# Reshaping a nanobody against a DUF5063 domain-containing protein

The surface this nanobody covers is mostly helical, with nonpolar side chains lying among charged glutamates and lysines. It belongs to the target, a DUF5063 domain-containing protein from Bacteroidales.

Target sequence: MSSTLHSKENLEFITVAAEFCLFLEQLPEIDKKQFLNRAIKYLPLVYLKTSLLPFNSDDYESEPERIVTETDYELVRSNIASLMGMDDNYLEVFHPDMQYSDTPIAATISEDLADIYQELKDFLYNCQIGSDEAMQDALTYCLSAFKDHWGRKLLNAMRPLHQAFYNDNSEEDIDTTTTPADDERDIPFLKYQRRE

Starting nanobody: QVQLVESGGGLVQAGGSLRLSCAASGYVSGIKLWGWFRQAPGKEREGVAAMVLSTGLTLYADSVKGRFTISRDKGKNTVYLQMDSLKPEDTATYYCAAAWLREGGPIEWQWGQGTQVTVSS

A model of the two together, with the target as the first chain:
């Protein structure tokens, strides 16, 4: 992986990651039905495009620049939690070191998705400002985090999202013609912080 | 169906400038990534510049950063590559490429025919 721009797989991952981050940044503009409908499509796509990328675990990781603040994270998390309401909470069905069968682990969709958002957003920022080497280091770091935590969080969130979507009973009421990332609306990319 | 047509290639002396254009026709509303690749004789095709249309995120190869600028005219469904301070090593066939993301489906790619850029020393 000598350059991020040489691989269609890397560009596809960047594209899907950007679309997913934008989706979560636009939550105040959509209702729960629209959120669920898109989430169950975006998350499998993110997982697939990430899993297709080569990763060598014997590489060292540099620390990439971080852009997502605690305030940014909490805004995303709280917007998801507000949309999901009581459906935000679930019990984790798998834990890597679980030997305690009678101590289920409570989790939330909102924290899972905000964690994923933070990893992808920081990665995308390094793609925008970095050299080819910095972009490659940021990709390696993001893939390491996928392996170690946010890939599992993604899979865990899929089940309660699936259940909430189909329990909503109104698939025919979902407006499939609505596109929150409509090209007719210019969305300022100035949301990305810039170095001086 | 979508078609991409490049224009603006040619011969230029080192230090000069060119502007490449890529016009899209057909169903253009689904394009999510639009960018430029290049291939020099005997070398593999490499990415030069790309833009994620929904966010405006731009990406550049280090070899062109600061010299090339990707931009879009939404009204004309056209993406541009402004190429300044050209060097002989920029000599290549330049391809416009766009990636579509259909509703939850696979990403699909469309390529232009390519336009030659030759930079003489």
């Amino acid at each position: 992986m000598s350059s991020t721009l040489h691989s269609k797989e890397n560009l596809e991952f960047i594209t899907v990651a950007a679309e997913f981050c934008l989706f979560l940044e636009q939550l105040p503009e959509i209702d729960k039905k629209q959120f669920l409908n898109r989430a169950i499509k975006y998350l499998p796509l993110v997982y697939l495009k990430t899993s297709l990328l080569p990763f060598n675990s014997d590489d060292y990781e540099s620390e990439p620049e971080r852009i997502v603040t605690e305030t940014d994270y909490e805004l995303v998390r709280s917007n998801i939690a507000s949309l999901m309401g009581m459906d935000d909470n679930y019990l984790e069905v798998f834990h890597p070191d679980m030997q305690y069968s009678d101590t289920p682990i409570a989790a939330t969709i909102s924290e899972d998705l905000a964690d994923i958002y933070q990893e992808l957003k920081d990665f995308l920022y390094n793609c925008q400002i970095g050299s080819d080497e910095a972009m490659q280091d940021a990709l390696t770091y993001c893939l390491s985090a996928f392996k170690d935590h946010w890939g599992r969080k993604l899979l865990n969130a899929m089940r309660p999202l699936h259940q909430a979507f189909y329990n909503d009973n109104s698939e025919e009421d979902i407006d499939t013609t609505t596109t929150p990332a409509d090209d007719e609306r210019d969305i300022p990319f100035l949301k990305y912080q810039r170095r001086e | 169906q979508v078609q991409l047509v490049e224009s603006g290639g040619g011969l230029v002396q080192a230090g000069g400038s060119l502007r490449l254009s890529c016009a899209a026709s057909g169903y253009v509303s689904g394009i999510k990534l639009w960018g430029w690749f290049r291939q020099a004789p005997g070398k593999e095709r490499e990415g030069v510049a790309a833009m994620v249309l929904s966010t405006g995120l731009t990406l550049y190869a280090d070899s062109v950063k600061g010299r090339f600028t990707i931009s879009r005219d939404k009204g004309k469904n056209t993406v541009y590559l402004q190429m300044d301070s050209l060097k002989p090593e920029d000599t290549a066939t330049y391809y416009c490429a766009a990636a579509w993301l259909r509703e939850g489906g696979p990403i699909e790619w469309q390529w232009g025919q390519g336009t030659q850029v030759t930079v003489s020393s």

Residues are numbered sequentially along each chain, not by an antibody convention. The binder's three variable loops share the site: CDR1 meets target L11 and E19, CDR2 reaches target I14 and Q128, and CDR3 lies against target E12, V16 and L45.

All structures, and all verdicts on whether binding rises, falls or holds, are computed rather than measured. Each step makes substitutions in the working design, the best sequence up to that point.

## Step 1: S54L, L57Y and I107L

In the starting binder, S54 hydrogen-bonds to target E19, L57 rests against target Q128, and I107 contacts target E12 and V16. If S54L, L57Y and I107L are engineered into this binder, the target is predicted to find it a much looser partner.

The binder shifts, with L54 against target E19, L22 and I187, Y57 bonded to the backbone of target C127, and L107 on target E12 and T15. Extra bulk in CDR2 may displace the loop, so added contacts need not mean a better fit.

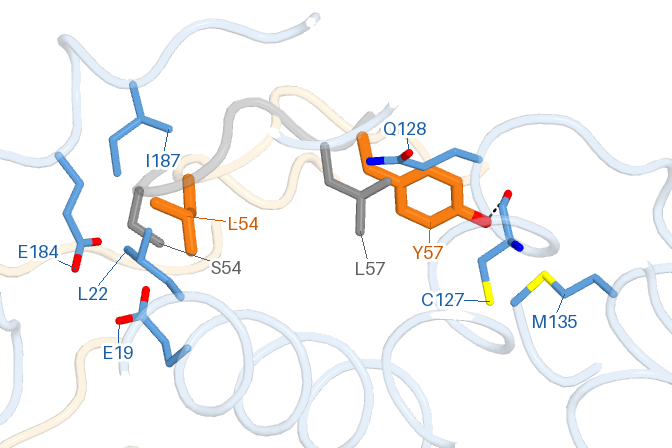
L57Y and S54L near target E19, L22, C127 and Q128, with old side chains in gray, new ones in orange and target residues in blue. These views use one predicted model apiece and draw its polar contacts as dashes; the text goes by what most predictions agree on, which may be fewer bonds.

## Step 2: L57T and L59Q

Two CDR2 leucines become polar: L57, which touches target Q128, and L59, which touches target L5 and I14. This variant is predicted to bind the target less well.

In an altered pose, T57 meets target C127 and Q59 meets target L11. Removing nonpolar surface from beside target L5 and I14 is a plausible cost.

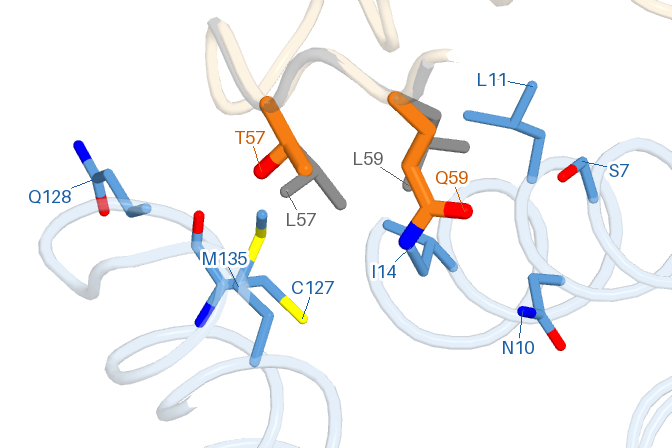
L59Q and L57T near target L11, I14 and C127, with the old binder overlaid on the new pose.

## Step 3: E103Q and W109F

In CDR3, E103 lies against target K41, while W109 contacts target K8 and E12 and hydrogen-bonds to the latter. Think of E103Q with W109F as a downgrade to predicted binding.

F109 keeps the same neighbors but lacks tryptophan's ring NH, so the hydrogen bond disappears. Q103 only grazes target N37 and K41. Either the lost bond or the lost charge near a lysine could be responsible.

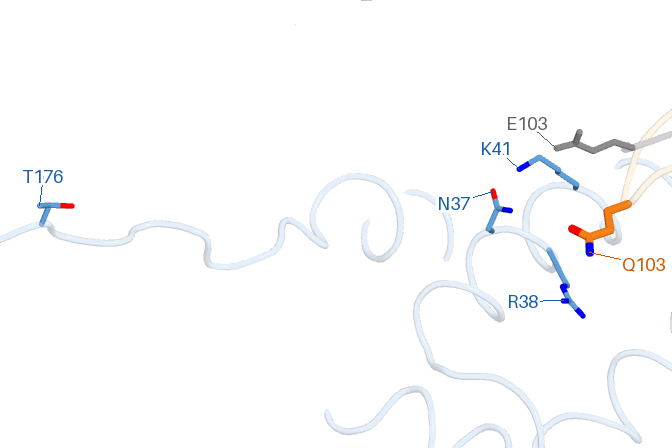
E103Q beside target N37, R38 and K41.

## Step 4: L57N and L59W

Asparagine replaces the leucine on target Q128, and tryptophan replaces the one on target L5 and I14. After L57N and L59W, the binder is expected to bind more loosely.

N57 bonds to the backbone of target C127, but W59 settles on target S7 and L11, and binder S54 loses its bond to target E19. The large ring may not fit where leucine sits.

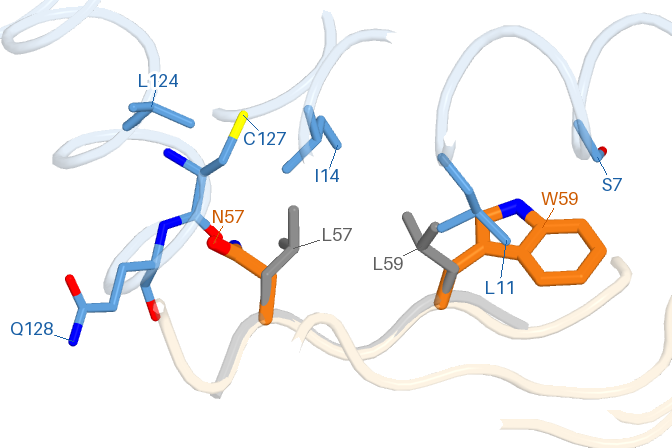
L59W and L57N near target S7, L11 and C127, with the old binder overlaid on the new pose.

## Step 5: G56D and G104N

G56 in CDR2 has no lasting contact with the target, and G104 in CDR3 only brushes target K41. With G56D and G104N built in, the target is predicted to find the binder an essentially unchanged partner.

D56 finds nothing to hold, and N104 remains at the fringe of target K41. Both positions seem to tolerate a small polar side chain without using it.

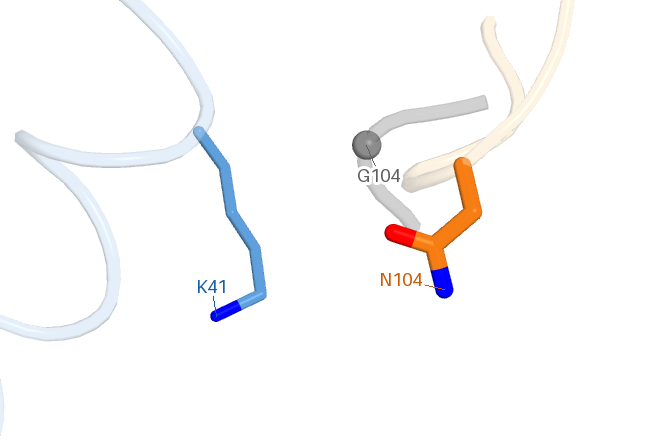
G104N beside target K41.

## Step 6: S29F and G56L

Neither S29 in CDR1 nor G56 in CDR2 touches the target consistently. The S29F and G56L variant binds about equally, according to the prediction.

F29 skims target D183, and L56 meets target D186 and P188. These residues lie in the target's C-terminal stretch, which may be too mobile to reward packing.

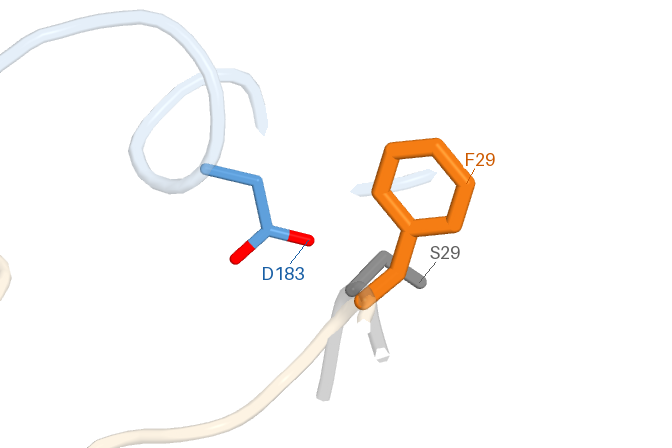
S29F beside target D183.

## Step 7: S54D, T55S and L57D

Within CDR2, S54 bonds to target E19, T55 lightly touches target A18, and L57 leans on target Q128. Consider S54D, T55S and L57D a computed downgrade to binding.

D54 puts a negative charge near target E19, and repulsion is a likely contributor. S55 grazes target L22 and D57 stays on target Q128, while the shifted binder loses the contact between its L33 and target L11.

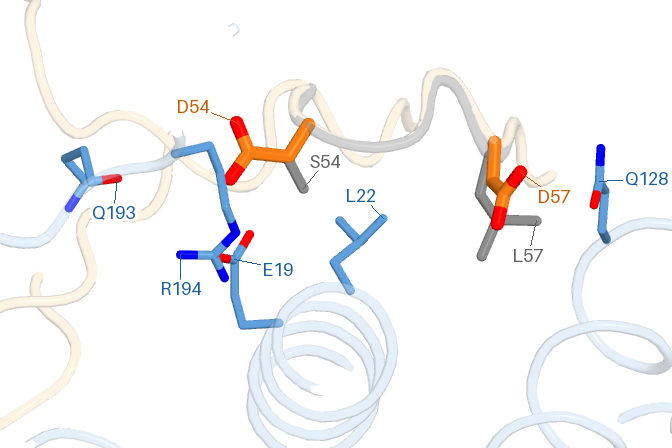
S54D and L57D near target E19, L22 and Q128, with the old binder overlaid on the new pose.

## Step 8: K32Y and I107Q

K32 in CDR1 forms a salt bridge with target E19, and I107 in CDR3 covers target E12 and V16. After K32Y and I107Q, the binder is expected to bind much as before.

The salt bridge goes, but Y32 contacts target T15 and F189, Q107 hydrogen-bonds to target K49, and CDR2 gains packing along the helix. These gains may offset the losses.

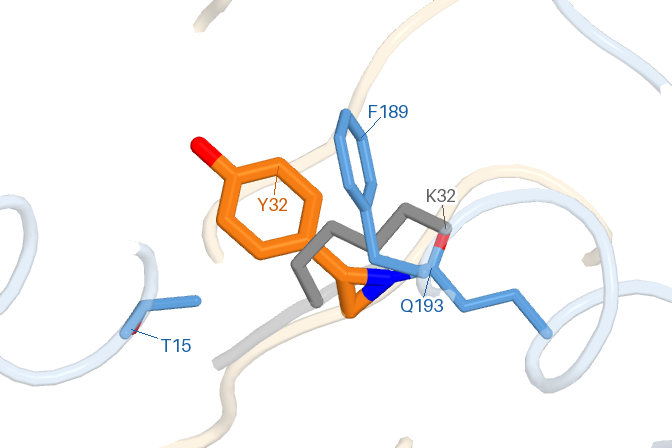
K32Y near target T15 and F189, with the old binder overlaid on the new pose.

## Step 9: K32F and L33W

Aromatic rings replace CDR1's K32, the partner of target E19, and L33, which sits on target L11. If both are engineered in, the target is predicted to find the binder a far looser partner.

The binder cannot be placed reliably, so there are no new contacts to interpret. Since tyrosine is tolerated at position 32 in step 8, crowding by W33 is a reasonable but unproven suspicion.

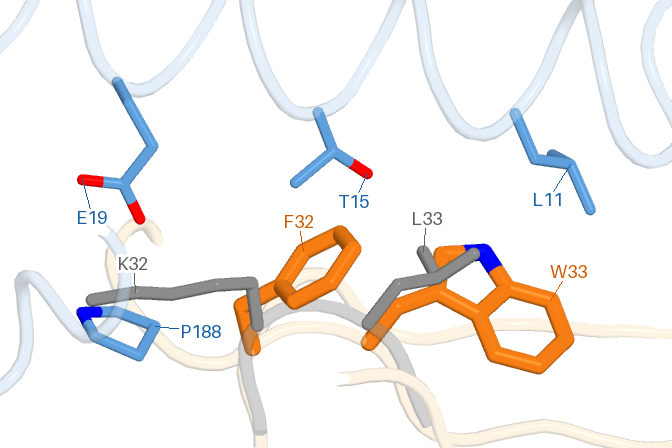
K32F and L33W with target L11, T15 and E19.

## Step 10: G56M and L59W

Binder G56 has no regular partner, whereas L59 contacts target L5 and I14. The G56M and L59W variant is modelled to bind worse.

M56 stays unengaged, and W59 moves to target H6 and L11 as the pose changes. Other substitutions at position 56 appear harmless, so the tryptophan shared with step 4 is the likelier cause. The working design is still the starting sequence.

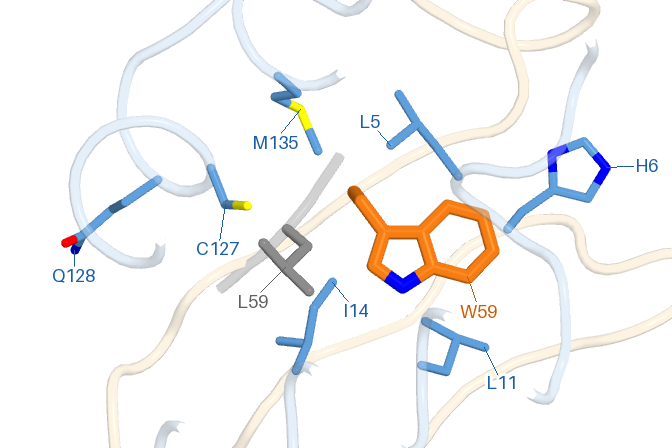
L59W among target L5, H6, L11 and I14.

## Step 11: V52I, A99L and I107L

V52 in CDR2 just reaches target A18. In CDR3, A99 makes no stable contact and I107 lies on target E12 and V16. Think of V52I, A99L and I107L as an upgrade to predicted binding; all three enter the working design.

I52 now meets target I14 and T15, L99 reaches target E12 and T15, and L107 adds target K49. In the adjusted pose, binder E103 forms a salt bridge with target R38. Larger aliphatic side chains probably fill space along the helix, although no single substitution can be credited.

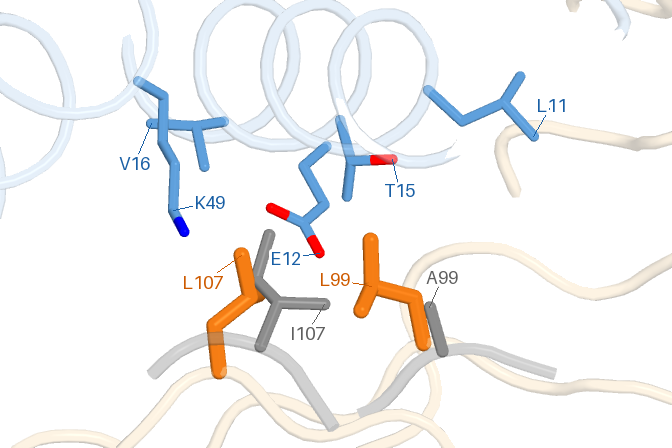
I107L and A99L near target E12, T15, V16 and K49.

## Step 12: L57D, L99F and L107I

In the working design, L57 contacts target C127 and Q128, L99 target E12 and T15, and L107 target E12, V16 and K49. After L57D, L99F and L107I, the binder is expected to bind far more loosely.

D57 hydrogen-bonds to target Q128 and F99 keeps its neighbors, but I107 moves to target L45 and binder I52 leaves target I14 and T15. The ring may wedge the surfaces apart, and a charge at position 57 may add to the cost.

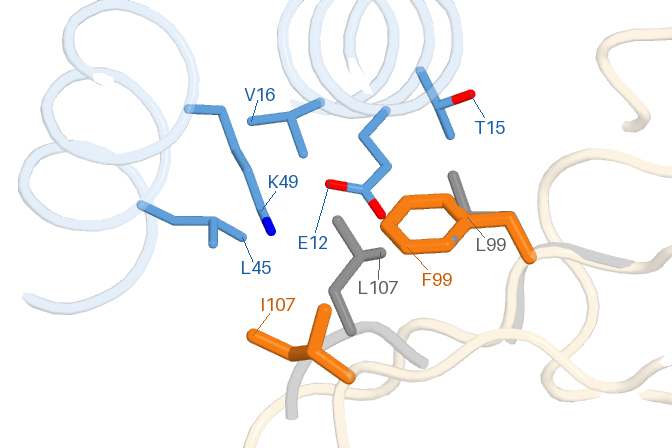
L107I and L99F near target E12, T15 and L45, with the old binder overlaid on the new pose.

## Step 13: S54V and L101R

Binder S54 now only skirts target A18, E19 and L22, while L101 in CDR3 rests on target L45. With S54V and L101R installed, the target is predicted to find the binder about the same partner.

V54 settles on target L22, but R101 makes scant contact with target L45. Packing elsewhere is both gained and lost, perhaps in balance. Neither substitution is kept.

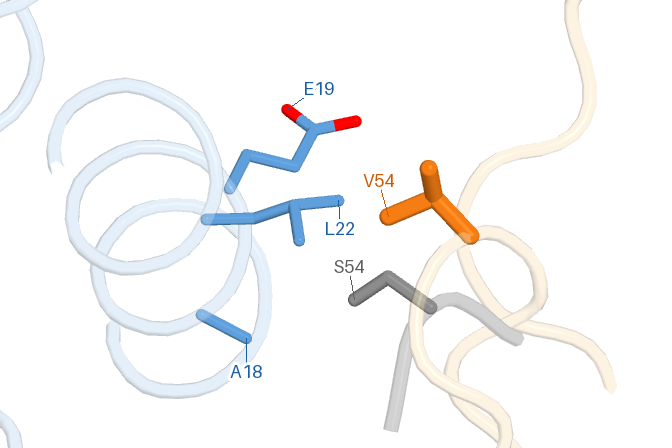
S54V beside target A18, E19 and L22.

## Step 14: T55I and L99I

T55 in CDR2 makes only glancing contact with target A18 and Q128, and L99 lies on target E12 and T15. The T55I and L99I variant is predicted to bind better and becomes the working design.

I55 nestles against target A18, L124 and Q128, and its backbone hydrogen-bonds to that glutamine. I99 keeps leucine's partners. The contacts suggest that position 55 now fills a largely nonpolar patch, but neither substitution is tested alone.

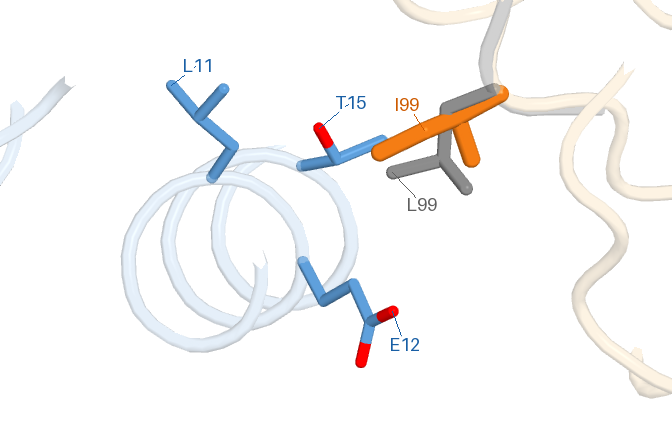
L99I near target L11, E12 and T15, with the old binder overlaid on the new pose.

## Step 15: K32N, I99L and G105F

Binder K32 touches target T15 and forms a salt bridge with target E19, I99 contacts target E12 and T15, and G105 in CDR3 brushes target L45. Regard K32N, I99L and G105F as a downgrade to modelled binding.

N32 offers target E19 a neutral hydrogen bond, L99 keeps the same neighbors, and F105 finds no steady partner. Binder I55 also loses its backbone bond to target Q128. That loss or the missing charge pair could explain the result.

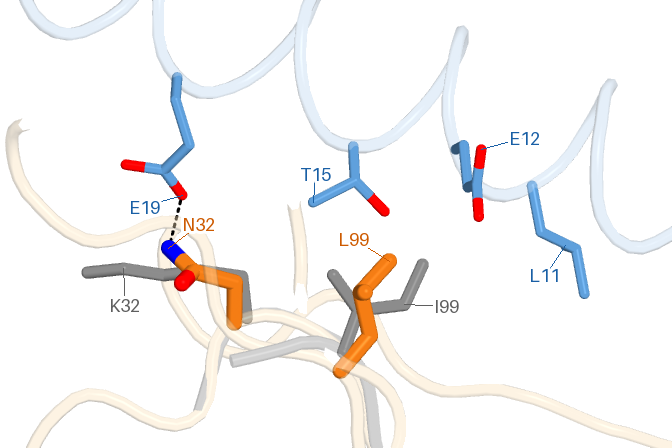
K32N and I99L near target E12, T15 and E19.

## Step 16: Y27R, A50L and L107Y

Y27 in CDR1 hydrogen-bonds to target D182, A50 in CDR2 grazes target L5, and L107 contacts target E12. After Y27R, A50L and L107Y, the binder is expected to hold on more loosely.

R27 loses touch with the target, L50 meets target L11, and Y107 hydrogen-bonds to target E12 and K49. The new bonds apparently fail to repay the lost tyrosine contact or the added bulk.

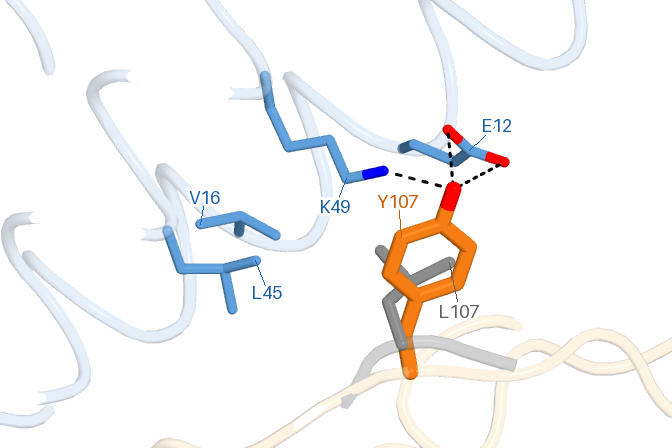
L107Y among target E12, V16, L45 and K49.

## Step 17: K32H, L33Y and L107N

Binder K32 pairs with target E19, L33 sits on target L11, and L107 lies against target E12. If K32H, L33Y and L107N are introduced, the target is predicted to find the binder a much looser partner.

H32 bonds to target E19, Y33 stays on target L11, and N107 bonds to target K49. However, the pose moves, breaking binder I55's bond to target Q128 and the salt bridge from framework K65 to target D132. As in step 9, a ring at position 33 may disturb the wider fit.

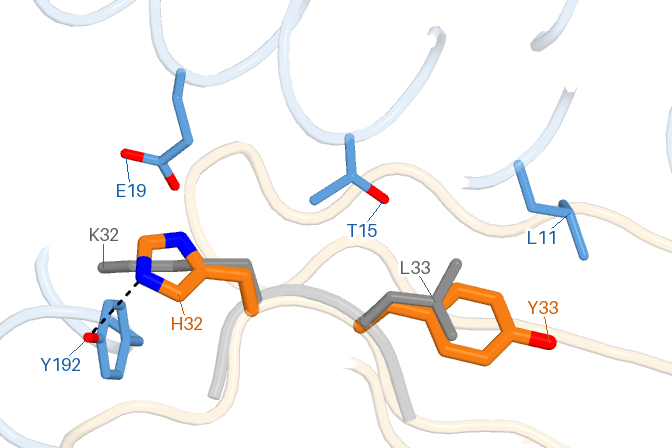
K32H and L33Y near target L11, T15 and E19.

## Step 18: K32N and R102T

Binder K32 holds its salt bridge to target E19, while R102 in CDR3 has no persistent contact. The K32N and R102T variant is computed to bind worse.

N32 again trades the salt bridge for a hydrogen bond, and T102 remains unengaged. This points toward the lysine, though both substitutions remove positive charge that may help against an acidic target.

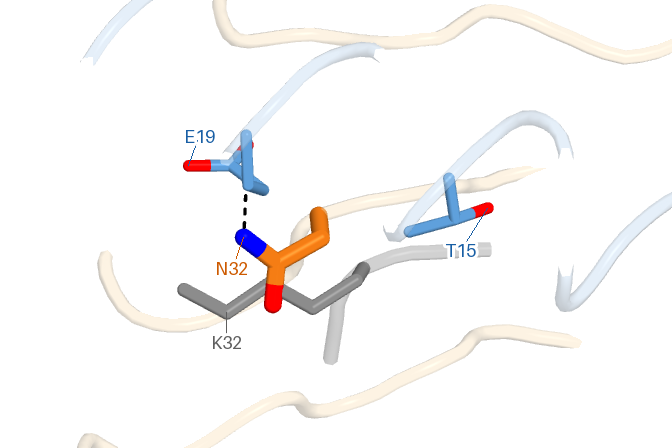
K32N beside target T15 and E19.

## The resulting design

The best design is the one from step 14, carrying V52I, T55I, A99I and I107L relative to the start. It is predicted to bind far better than the starting nanobody, and its interface is modelled with confidence.

Final nanobody: QVQLVESGGGLVQAGGSLRLSCAASGYVSGIKLWGWFRQAPGKEREGVAAMILSIGLTLYADSVKGRFTISRDKGKNTVYLQMDSLKPEDTATYYCAAIWLREGGPLEWQWGQGTQVTVSS

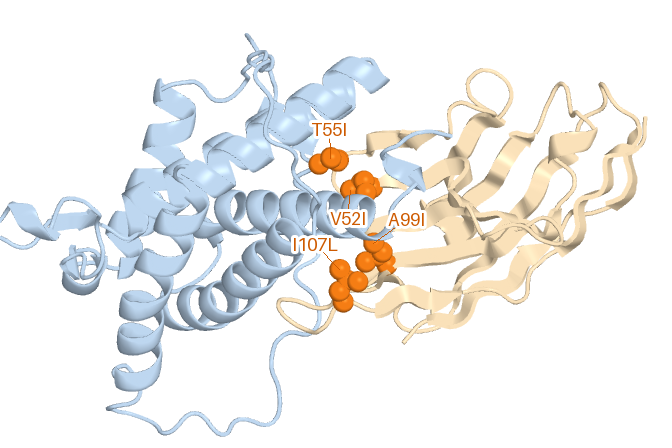
The final complex, with the target in pale blue, the binder in pale orange and side chains that differ from the start as orange spheres.

## What this target wants from a binder

The predictions favor branched aliphatic side chains against the target's helices: binder I52 on target I14, I55 on target A18, L124 and Q128, I99 on target E12 and T15, and L107 on target E12. They also favor keeping the binder's leucines at 33, 57 and 59, since every step that replaces one fares worse. All substitutions come in groups, so these individual preferences are inferences.

Around that packing, the favored design pairs binder K32 with target E19, E103 with target R38 and K65 with target D132. It also keeps hydrogen bonds from binder W109 to target E12 and from Y27 to target D182. Binder K32 is replaced without predicted loss only by tyrosine, alongside I107Q.

The predictions discourage aromatic rings at binder positions 33, 57, 59 and 99, polar replacements at 57 and 59, and a negative charge at 54 beside target E19. They show no benefit from the side chains tried at the peripheral positions 29, 56 and 104, and instead favor modest nonpolar growth where a small residue falls just short of a target helix.